A nanobody against an ArsC family reductase, one swap at a time

The target was an ArsC family reductase from Methylomonas, and the binder was a nanobody, numbered straight along its chain. Everything I'll describe, the structures and the outcomes alike, was computed from a model's reading of the interface; nothing was measured.

Target sequence: MQTHPIIVYGIKNCDSVKKARAWLDGRQLGYRFHDYRVDGLEPALLQQFIDKLGMDAVLNQRSSSWRQLGDEQKSDLTPEKTLQLMLSIPTLIKRPIVAIGDQLLIGFNPDQYAAML

Starting nanobody, our first reference: QVQLQESGGGLVQPGGSLRLSCAASGFTISDRYLRWYRQAPGEEREFVAFIGSLLDLANYADSVKGRFTISRDNGKNTLYLQMNSLKPEDTAVYFCVADDLRFNRSWGQGTQVTVSS

Predicted structure:
Amino acid sequence: MQTHPIIVYGIKNCDSVKKARAWLDGRQLGYRFHDYRVDGLEPALLQQFIDKLGMDAVLNQRSSSWRQLGDEQKSDLTPEKTLQLMLSIPTLIKRPIVAIGDQLLIGFNPDQYAAML
Amino acid sequence: QVQLQESGGGLVQPGGSLRLSCAASGFTISDRYLRWYRQAPGEEREFVAFIGSLLDLANYADSVKGRFTISRDNGKNTLYLQMNSLKPEDTAVYFCVADDLRFNRSWGQGTQVTVSS
């Protein structure tokens, strides 16, 4: 019996997002999938991710998108500028982010999912 | 007092082009998170495009990428959406949206775009 809403945030074709969705499907758990490239991402929602998880946890500096940024785009990084980068280039956001009730979990981590269910 | 006014909608044949304008008053668009959304009859509102104020980087829904271009003119305090290669599925009311740095949202009234033979 499912007692908390579940939302999977990410990009549909990412391997870790597919694994998270498959894990939930295999347990017959209902969830909403929020695809950044289809549904967009509200600035206030991304700020909530940052507030709860920390910028370092949310920002994906290992992505090819990060490596392809120019020096000017990376200069004088403030929290505001970094937020705007992630809103403009969703692949800079770590994925998936799985919301279970009020809890946010980063990445494919089925042990953490099970503990929150 | 913050206001957004869209214009430039209309009836166009498939393959045609339109340029939407969104004139802002009561605030400077350079200080805002700027987006276009659209809503077809009986559908939920759908993300179209985002442009950041600090970096001038754009992000698009996959359904419009390569066909639509978001831009702004800070001198005219106006946000634009250039829509090329229009398809019947692009038929919708288009809204411009501005969020201030505290995430207070302002919506335009909408402008109708109809793509039909």
């Amino acid at each position: 019996m499912q007692t908390h809403p579940i939302i999977v945030y990410g990009i549909k074709n990412c391997d870790s997002v597919k694994k998270a969705r498959a894990w939930l499907d295999g347990r017959q758990l209902g969830y909403r999938f929020h695809d950044y490239r289809v549904d967009g991402l509200e600035p206030a929602l991304l700020q909530q991710f940052i507030d709860k998880l920390g910028m370092d946890a949310v920002l994906n500096q290992r992505s090819s998108s990060w490596r392809q940024l120019g020096d000017e785009q990376k200069s004088d990084l403030t929290p505001e500028k970094t937020l705007q980068l992630m809103l403009s280039i969703p692949t800079l956001i770590k994925r998936p982010i799985v919301a279970i009730g009020d809890q946010l979990l980063i990445g494919f981590n089925p042990d953490q999912y099970a503990a929150m269910l | 007092q913050v206001q957004l006014q869209e214009s430039g909608g209309g009836l166009v044949q498939p393959g045609g082009s339109l340029r939407l304008s969104c004139a802002a008053s009561g605030f400077t668009i350079s200080d805002r998170y700027l987006r276009w959304y659209r809503q077809a009859p009986g559908e939920e509102r759908e993300f179209v495009a985002f442009i950041g104020s600090l970096l001038d980087l754009a992000n698009y829904a996959d359904s419009v990428k390569g066909r639509f271009t978001i831009s702004r003119d800070n001198g005219k305090n106006t946000l634009y959406l250039q829509m090329n290669s229009l398809k019947p599925e692009d038929t919708a009311v288009y809204f411009c949206v501005a969020d201030d740095l505290r995430f207070n949202r302002s919506w335009g009234q909408g402008t109708q775009v109809t793509v039909s033979s």

The first design carried R105Y, in the third binding loop, CDR3. In the reference, the binder's Arg105 formed a salt bridge with the target's Glu42. The sequence containing R105Y was predicted to bind the target much more loosely. The model couldn't settle on a reliable placement for the new tyrosine, so we have no new contacts to read. A likely reason is charge: tyrosine is neutral and can't replace a salt bridge to a glutamate. The reference stayed as it was.

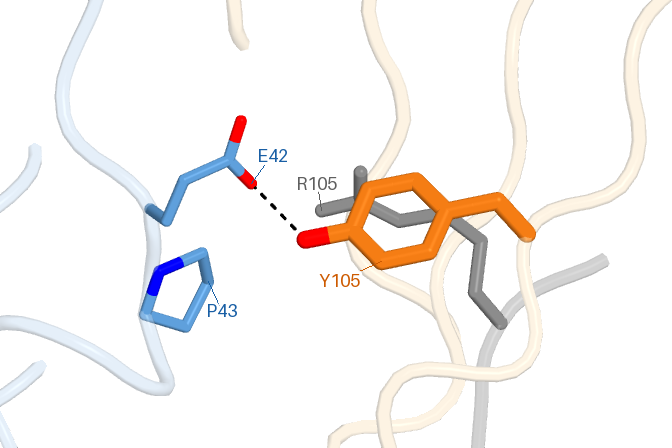
Close-up of R105Y, with the old binder side chain in gray, the new one in orange, and the target's Glu42 and Pro43 in blue. Throughout, dashed lines are the polar contacts of just the one model drawn; the text follows the consensus of the predictions, so the two can differ.

Next came L55R, in the second loop, CDR2. The binder's Leu55 had been resting against the target's Lys81 and Leu85. L55R in the binder: likely a much poorer binder than the running best. Again there was no trustworthy pose for the new residue. Arginine probably suited this spot badly because it brought a positive charge towards a lysine and a greasy leucine. The starting sequence remained the reference.

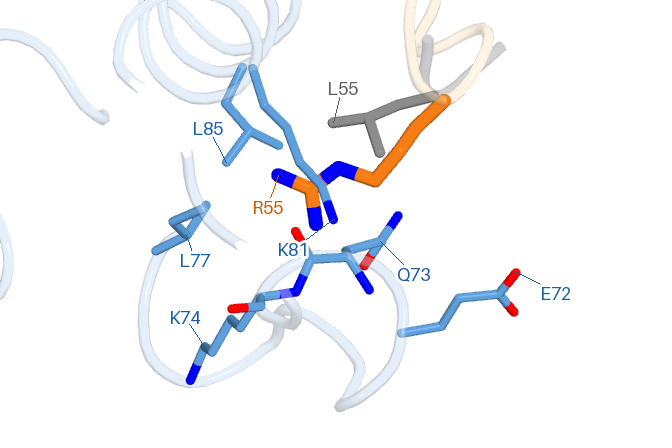
Close-up of L55R, laid onto the earlier design's pose, with target residues including Lys81 and Leu85.

The third design stayed in CDR2 with G52N. Gly52 of the binder made only a marginal contact with the target's Gln84. Against the running best, G52N likely lost on binding, and by a wide margin. The position of Asn52 wasn't predicted with confidence. With so little contact there to begin with, the interface doesn't really explain the size of the drop; perhaps there was simply no room for a side chain larger than glycine's. The reference didn't change.

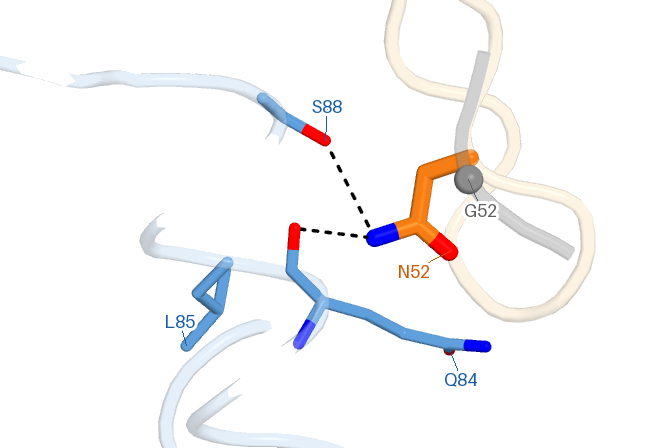
Close-up of G52N, with the target's Gln84, Leu85 and Ser88.

Then two swaps arrived together, N59L in CDR2 and F103V in CDR3. The binder's Asn59 used its side chain to hydrogen-bond the backbone of the target's Leu87, and it also lay against Ser88 and Pro90. The binder's Phe103 was packed among the target's Pro43, Ala44, Gln47 and Leu83. Consequence of N59L with F103V: predicted binding was greatly weakened. Neither new residue had a dependable pose. Leucine can't make a side-chain hydrogen bond, and valine is smaller than phenylalanine and has no ring, so either swap could have done harm. This design can't tell us which did, and the reference was kept.

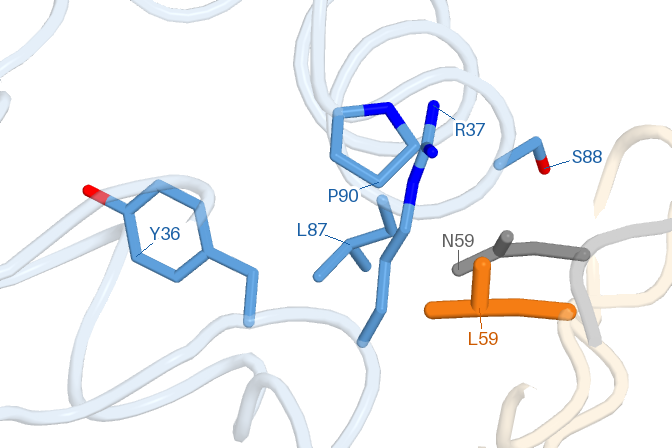
Close-up of N59L, with target residues including Leu87, Ser88 and Pro90.

Another pair followed: Y33F in the first loop, CDR1, together with L55R, which we've met already. The binder's Tyr33 sat against the target's Pro43, Glu80, Leu83, Gln84 and Leu87, and also hydrogen-bonded to Glu80. Leu55 still touched Lys81 and Leu85. The sequence containing Y33F and L55R was predicted to bind the target far more loosely. Neither replacement could be placed reliably. Phenylalanine keeps the ring but loses the hydroxyl, which may have cost something. Still, L55R had fared just as badly in its own design, so Y33F can't be judged from this one. Both swaps were dropped.

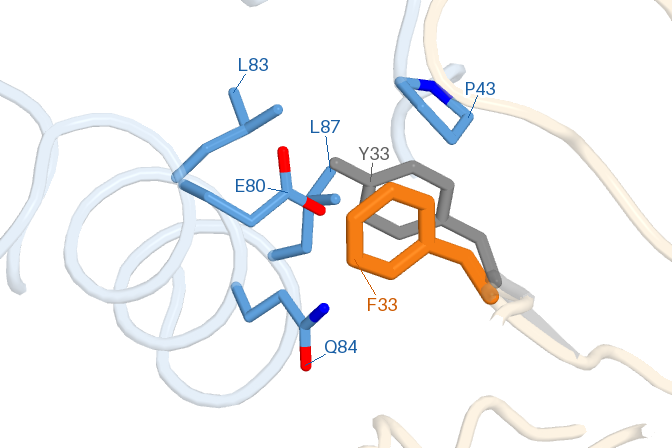
Close-up of Y33F, laid onto the earlier design's pose, with the target's Pro43, Glu80, Leu83, Gln84 and Leu87.

Position 33 came up again, this time alone, as Y33I. The old tyrosine had the same contacts as before: a broad patch of five target residues, plus the hydrogen bond to Glu80. Y33I in the binder: likely a far poorer binder than the running best. The model offered no firm position for Ile33. Isoleucine is greasy, but it has neither an aromatic ring nor a hydroxyl, so it probably couldn't do both of tyrosine's jobs. Tyr33 stayed in the reference.

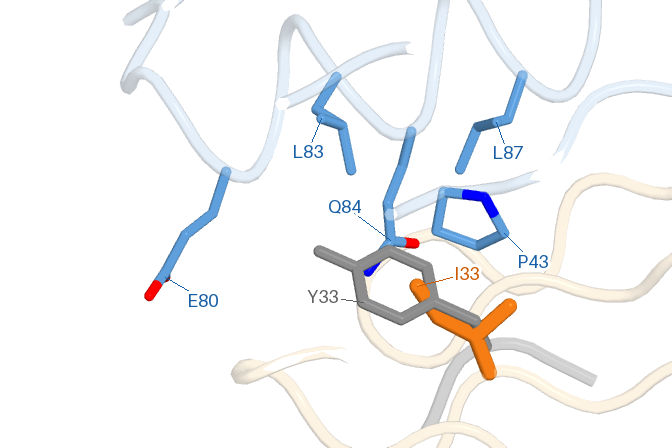
Close-up of Y33I, with the target's Pro43, Glu80, Leu83, Gln84 and Leu87.

Back in CDR2, the next swap was S53D. The binder's Ser53 held the target's Gln84 with two hydrogen bonds, one from its backbone and one from its side chain. Against the running best, S53D likely lost on binding, clearly though not drastically. This time there was a pose to read. Asp53 kept the backbone hydrogen bond but not the side-chain one. Elsewhere, the binder's Leu101 picked up a contact with the target's Glu80, while Tyr33 lost its hydrogen bond to that same glutamate. A new negative charge in a neighborhood that already holds Glu80 may have been unwelcome. Ser53 was retained.

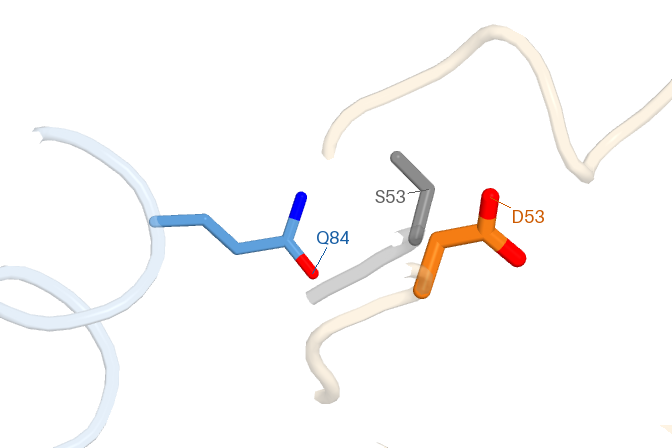
Close-up of S53D, with the target's Gln84.

We then returned to position 105 with R105K. Arg105 of the binder, remember, was salt-bridged to the target's Glu42. Consequence of R105K: predicted binding was strengthened, by a plain margin. Lys105 made the same salt bridge to Glu42. That fits the idea that this spot wants a positive charge, but it doesn't say why lysine should beat arginine, and the contacts give no answer. R105K was carried forward, so from here on the reference had Lys105.

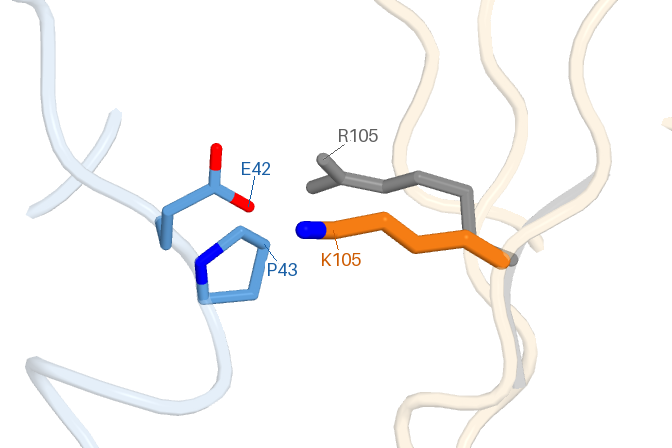
Close-up of R105K, with the target's Glu42 and Pro43.

On that new reference came L57P, in CDR2. The binder's Leu57 made a backbone hydrogen bond to the target's Ser88 and also rested against it. The sequence containing L57P was predicted to bind the target much more loosely. There was no reliable pose for Pro57. Proline stiffens the backbone, and that may have disturbed a position that depends on a backbone hydrogen bond. The reference, with Lys105, was unchanged.

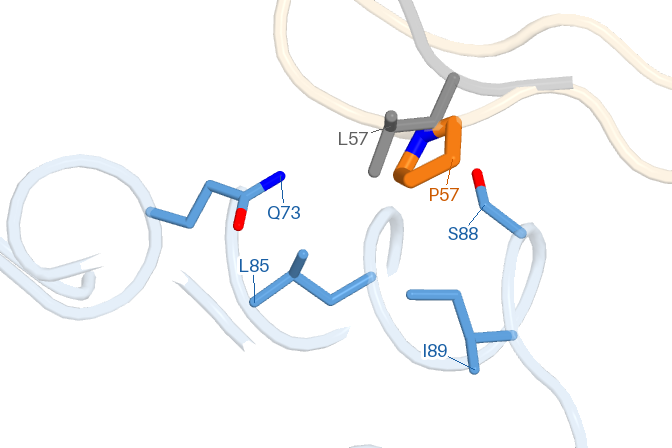
Close-up of L57P, laid onto the earlier design's pose, with the target's Gln73, Leu85, Ser88 and Ile89.

Then Y33Q, a third replacement for the binder's Tyr33, which was still spread across Pro43, Glu80, Leu83, Gln84 and Leu87 of the target and hydrogen-bonded to Glu80. Y33Q in the binder: likely a much poorer binder than the running best. Here the whole pose changed. Gln33 now hydrogen-bonded to the target's Asp25 and to the backbone of Leu29 and Tyr31, and it lay against Tyr31. Glutamine can hydrogen-bond, but it isn't aromatic, so it probably couldn't hold the original greasy patch. The tyrosine stayed.

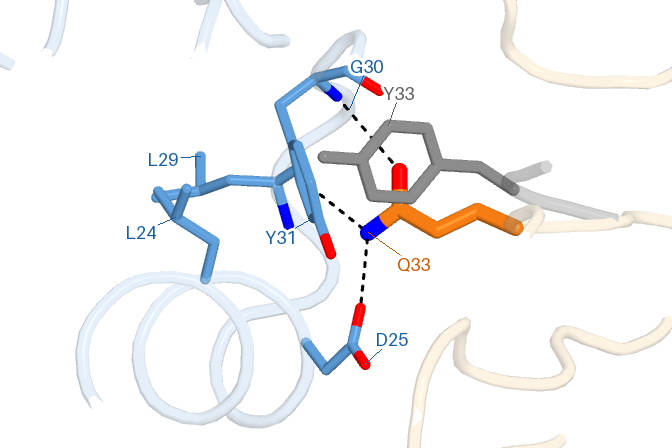
Close-up of Y33Q, with the old binder laid onto the new pose and target residues including Asp25, Leu29 and Tyr31.

Position 57 returned with L57Y. Leu57 in the reference still had its backbone hydrogen bond to the target's Ser88 and its packing there. Against the running best, L57Y likely lost on binding, and heavily. Yet Tyr57 wasn't short of contacts: it hydrogen-bonded to the target's Gln73 and touched Leu85, Ser88 and Ile89. What went missing was the backbone hydrogen bond to Ser88, along with Tyr33's contact with Leu83 and Arg35's with Pro43. Tyrosine's bulk may have pushed the neighboring contacts out of register. Leu57 was kept.

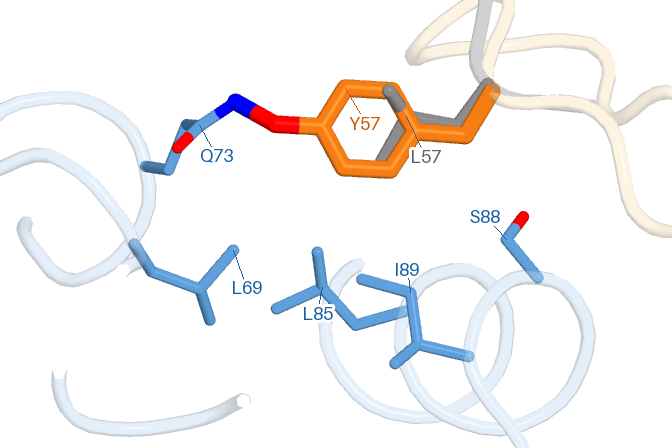
Close-up of L57Y, with target residues including Gln73, Leu85, Ser88 and Ile89.

Next door but two, the swap was L54G. The binder's Leu54 lay against the target's Glu80, Lys81 and Gln84, with a backbone hydrogen bond to Gln84. Consequence of L54G: predicted binding was weakened, plainly but not severely. Gly54 held on to the backbone hydrogen bond, and Leu55 even gained one to Gln84. The packing at position 54 disappeared, though, and Arg35 lost its contact with the target's Pro43. Glycine has no side chain to cover that surface, which is probably the main cost. The reference stood.

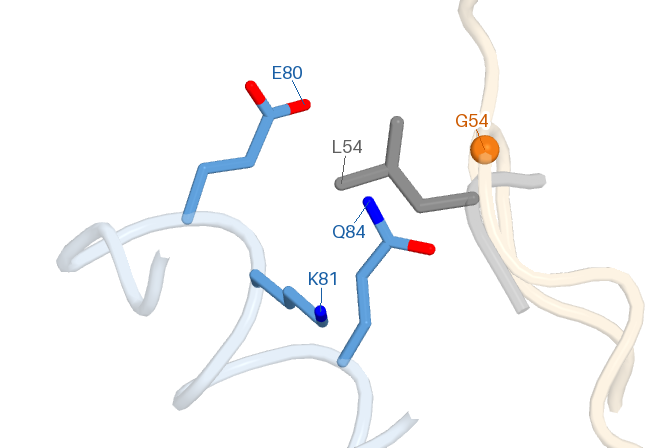
Close-up of L54G, with the target's Glu80, Lys81 and Gln84.

S53T took us back to the serine that gripped the target's Gln84 through both its backbone and its side chain. The sequence containing S53T was predicted to bind the target with about the same tightness. Thr53 repeated both hydrogen bonds. Threonine also carries a hydroxyl, so it could plausibly stand in for serine, and its extra bulk bought nothing visible. With no gain, the reference kept Ser53.

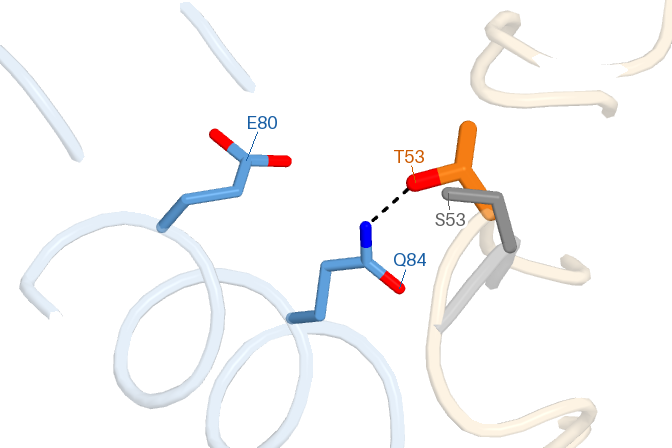
Close-up of S53T, with the target's Glu80 and Gln84.

In CDR3, the next swap was D99E. The binder's Asp99 touched the target's Pro43 but also sat uncomfortably near Glu42, negative beside negative. D99E in the binder: likely a better binder than the running best, by a plain margin. Glu99 kept the contact with Pro43, and the closeness to Glu42 no longer showed up. Glutamate has the same charge on a longer side chain, which may have let that charge sit a little more comfortably; treat that as tentative. D99E was carried forward, and the reference now had Lys105 and Glu99.

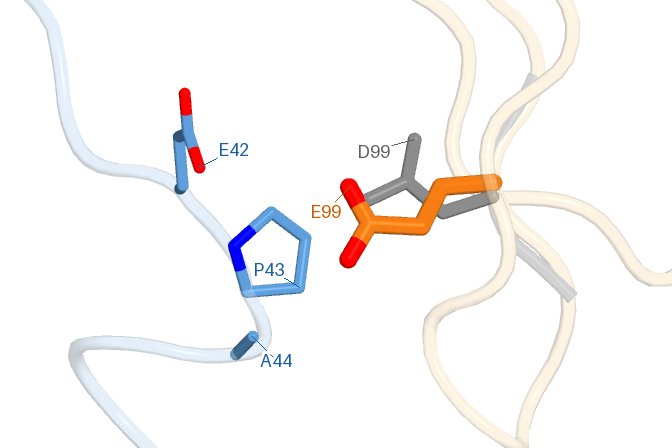
Close-up of D99E, with the target's Glu42, Pro43 and Ala44.

Two CDR2 swaps came next as a pair, L55V and L57I. In the current reference, the binder's Leu55 rested on the target's Leu85, and Leu57 had its backbone hydrogen bond and packing at Ser88. Against the running best, L55V with L57I likely won on binding, again by a plain margin. Val55 touched Gln84 as well as Leu85. Ile57 kept everything at Ser88 and added Ile89, while Phe103 gave up its contact with Leu83. Both newcomers are greasy and of modest size, which seems to suit this surface. They were never tried apart, so the gain belongs to the pair. Both were carried forward.

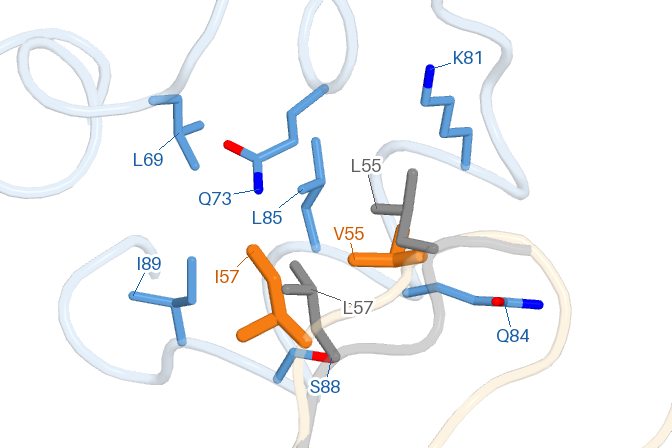
Close-up of L57I and L55V, with target residues including Gln84, Leu85, Ser88 and Ile89.

On the updated reference, L54I revisited the leucine that covered the target's Glu80, Lys81 and Gln84 and hydrogen-bonded Gln84 through its backbone. Consequence of L54I: predicted binding was preserved, at about the same level. Ile54 reproduced every one of those contacts, and Val55 gained a backbone hydrogen bond to Gln84. Leucine and isoleucine are close in size and greasiness, so a tie is unsurprising. The reference kept Leu54.

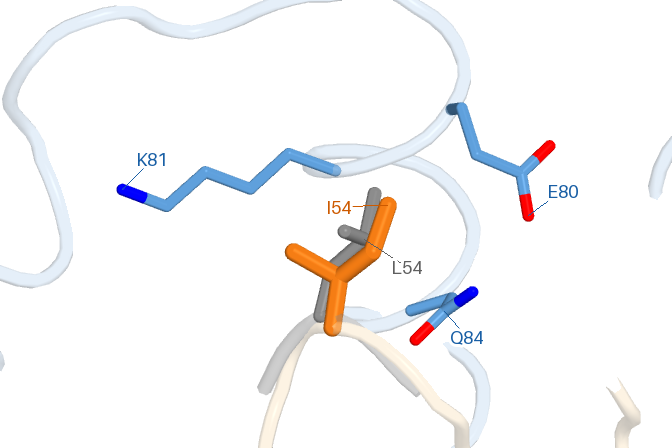
Close-up of L54I, with the target's Glu80, Lys81 and Gln84.

The same leucine, with the same contacts, was then replaced by a charged residue: L54K. The sequence containing L54K was predicted to bind the target about as tightly as before. Lys54 kept Glu80, Gln84 and the backbone hydrogen bond, but it no longer touched Lys81. Val55 again gained its backbone hydrogen bond to Gln84. Attraction to Glu80 may have made up for the lost contact with a like-charged lysine. The reference was unchanged.

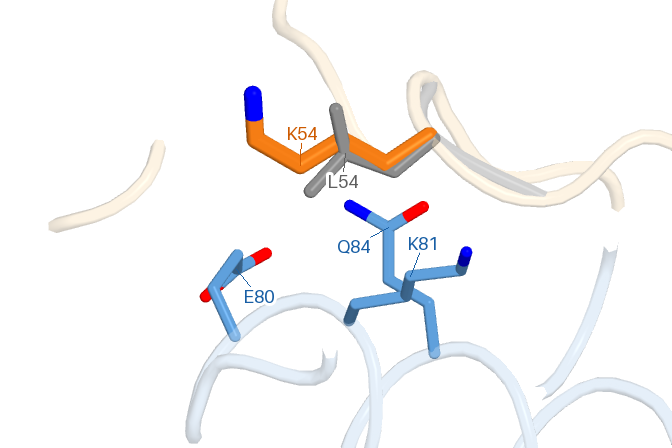
Close-up of L54K, with the target's Glu80, Lys81 and Gln84.

After that came D31T in CDR1, paired with L54I. The binder's Asp31 had no steady contact with the target, while Leu54 had its usual ones. D31T with L54I in the binder: likely on par with the running best. Thr31 made no steady contact either, and Ile54 behaved just as it had alone, with the same extra hydrogen bond from Val55. Since L54I alone had also tied, D31T made no visible difference, as you might expect away from the contact surface. Neither swap was adopted.

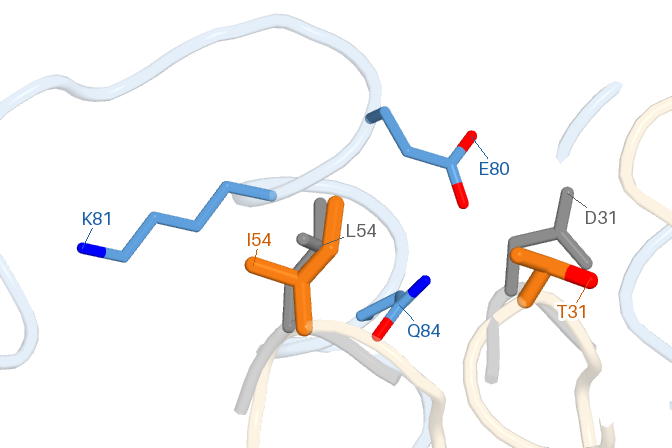
Close-up of L54I and D31T, with the target's Glu80, Lys81 and Gln84.

That was the last design, so the overall best was the reference carrying R105K, D99E, L55V and L57I, predicted to bind far more tightly than the starting nanobody.

Final nanobody: QVQLQESGGGLVQPGGSLRLSCAASGFTISDRYLRWYRQAPGEEREFVAFIGSLVDIANYADSVKGRFTISRDNGKNTLYLQMNSLKPEDTAVYFCVAEDLRFNKSWGQGTQVTVSS

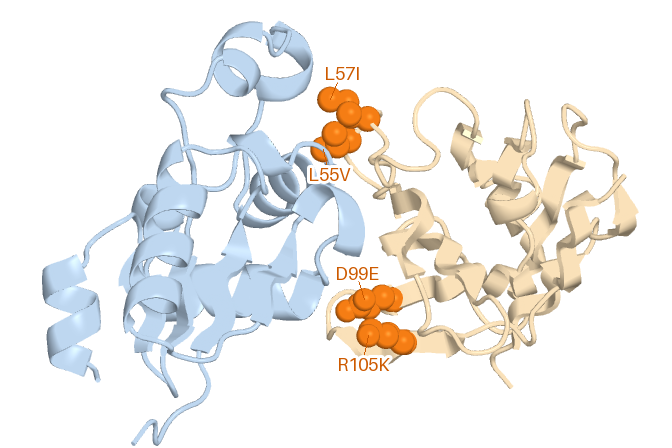
The whole final complex, with the target in pale blue, the binder in pale orange, and the side chains that differ from the start as orange spheres.

So what does this target seem to want from a binder? The predictions favor a positive charge at position 105, facing the target's Glu42, with lysine ahead of arginine and neutral tyrosine well behind. At 99 they favor glutamate over aspartate. Don't lean too hard on the charge explanation, though: in the final model Glu99 was once more close to Glu42.

Position 33 looks like a tyrosine position, an aromatic ring and a hydroxyl working together over Pro43, Glu80, Leu83, Gln84 and Leu87. Isoleucine and glutamine both fell far behind, and phenylalanine was never tested alone. At 53, a small residue with a hydroxyl, serine or threonine, suits Gln84, and aspartate is best avoided.

Position 54 needs a side chain but isn't fussy: leucine, isoleucine and lysine came out level, and glycine fell short. At 55 and 57, the predictions favor modest greasy residues, with valine and isoleucine the best pair so far, though their shares of the gain are unknown. Avoid arginine at 55, and proline or tyrosine at 57. Keep the glycine at 52.

Asn59 and Phe103 are safest left alone, since changing both together was costly, but which one matters more is still open. Position 31 appears free to vary. And the lesson I'd take away is from Tyr57: new contacts don't guarantee a better prediction if they cost the ones already holding the interface together.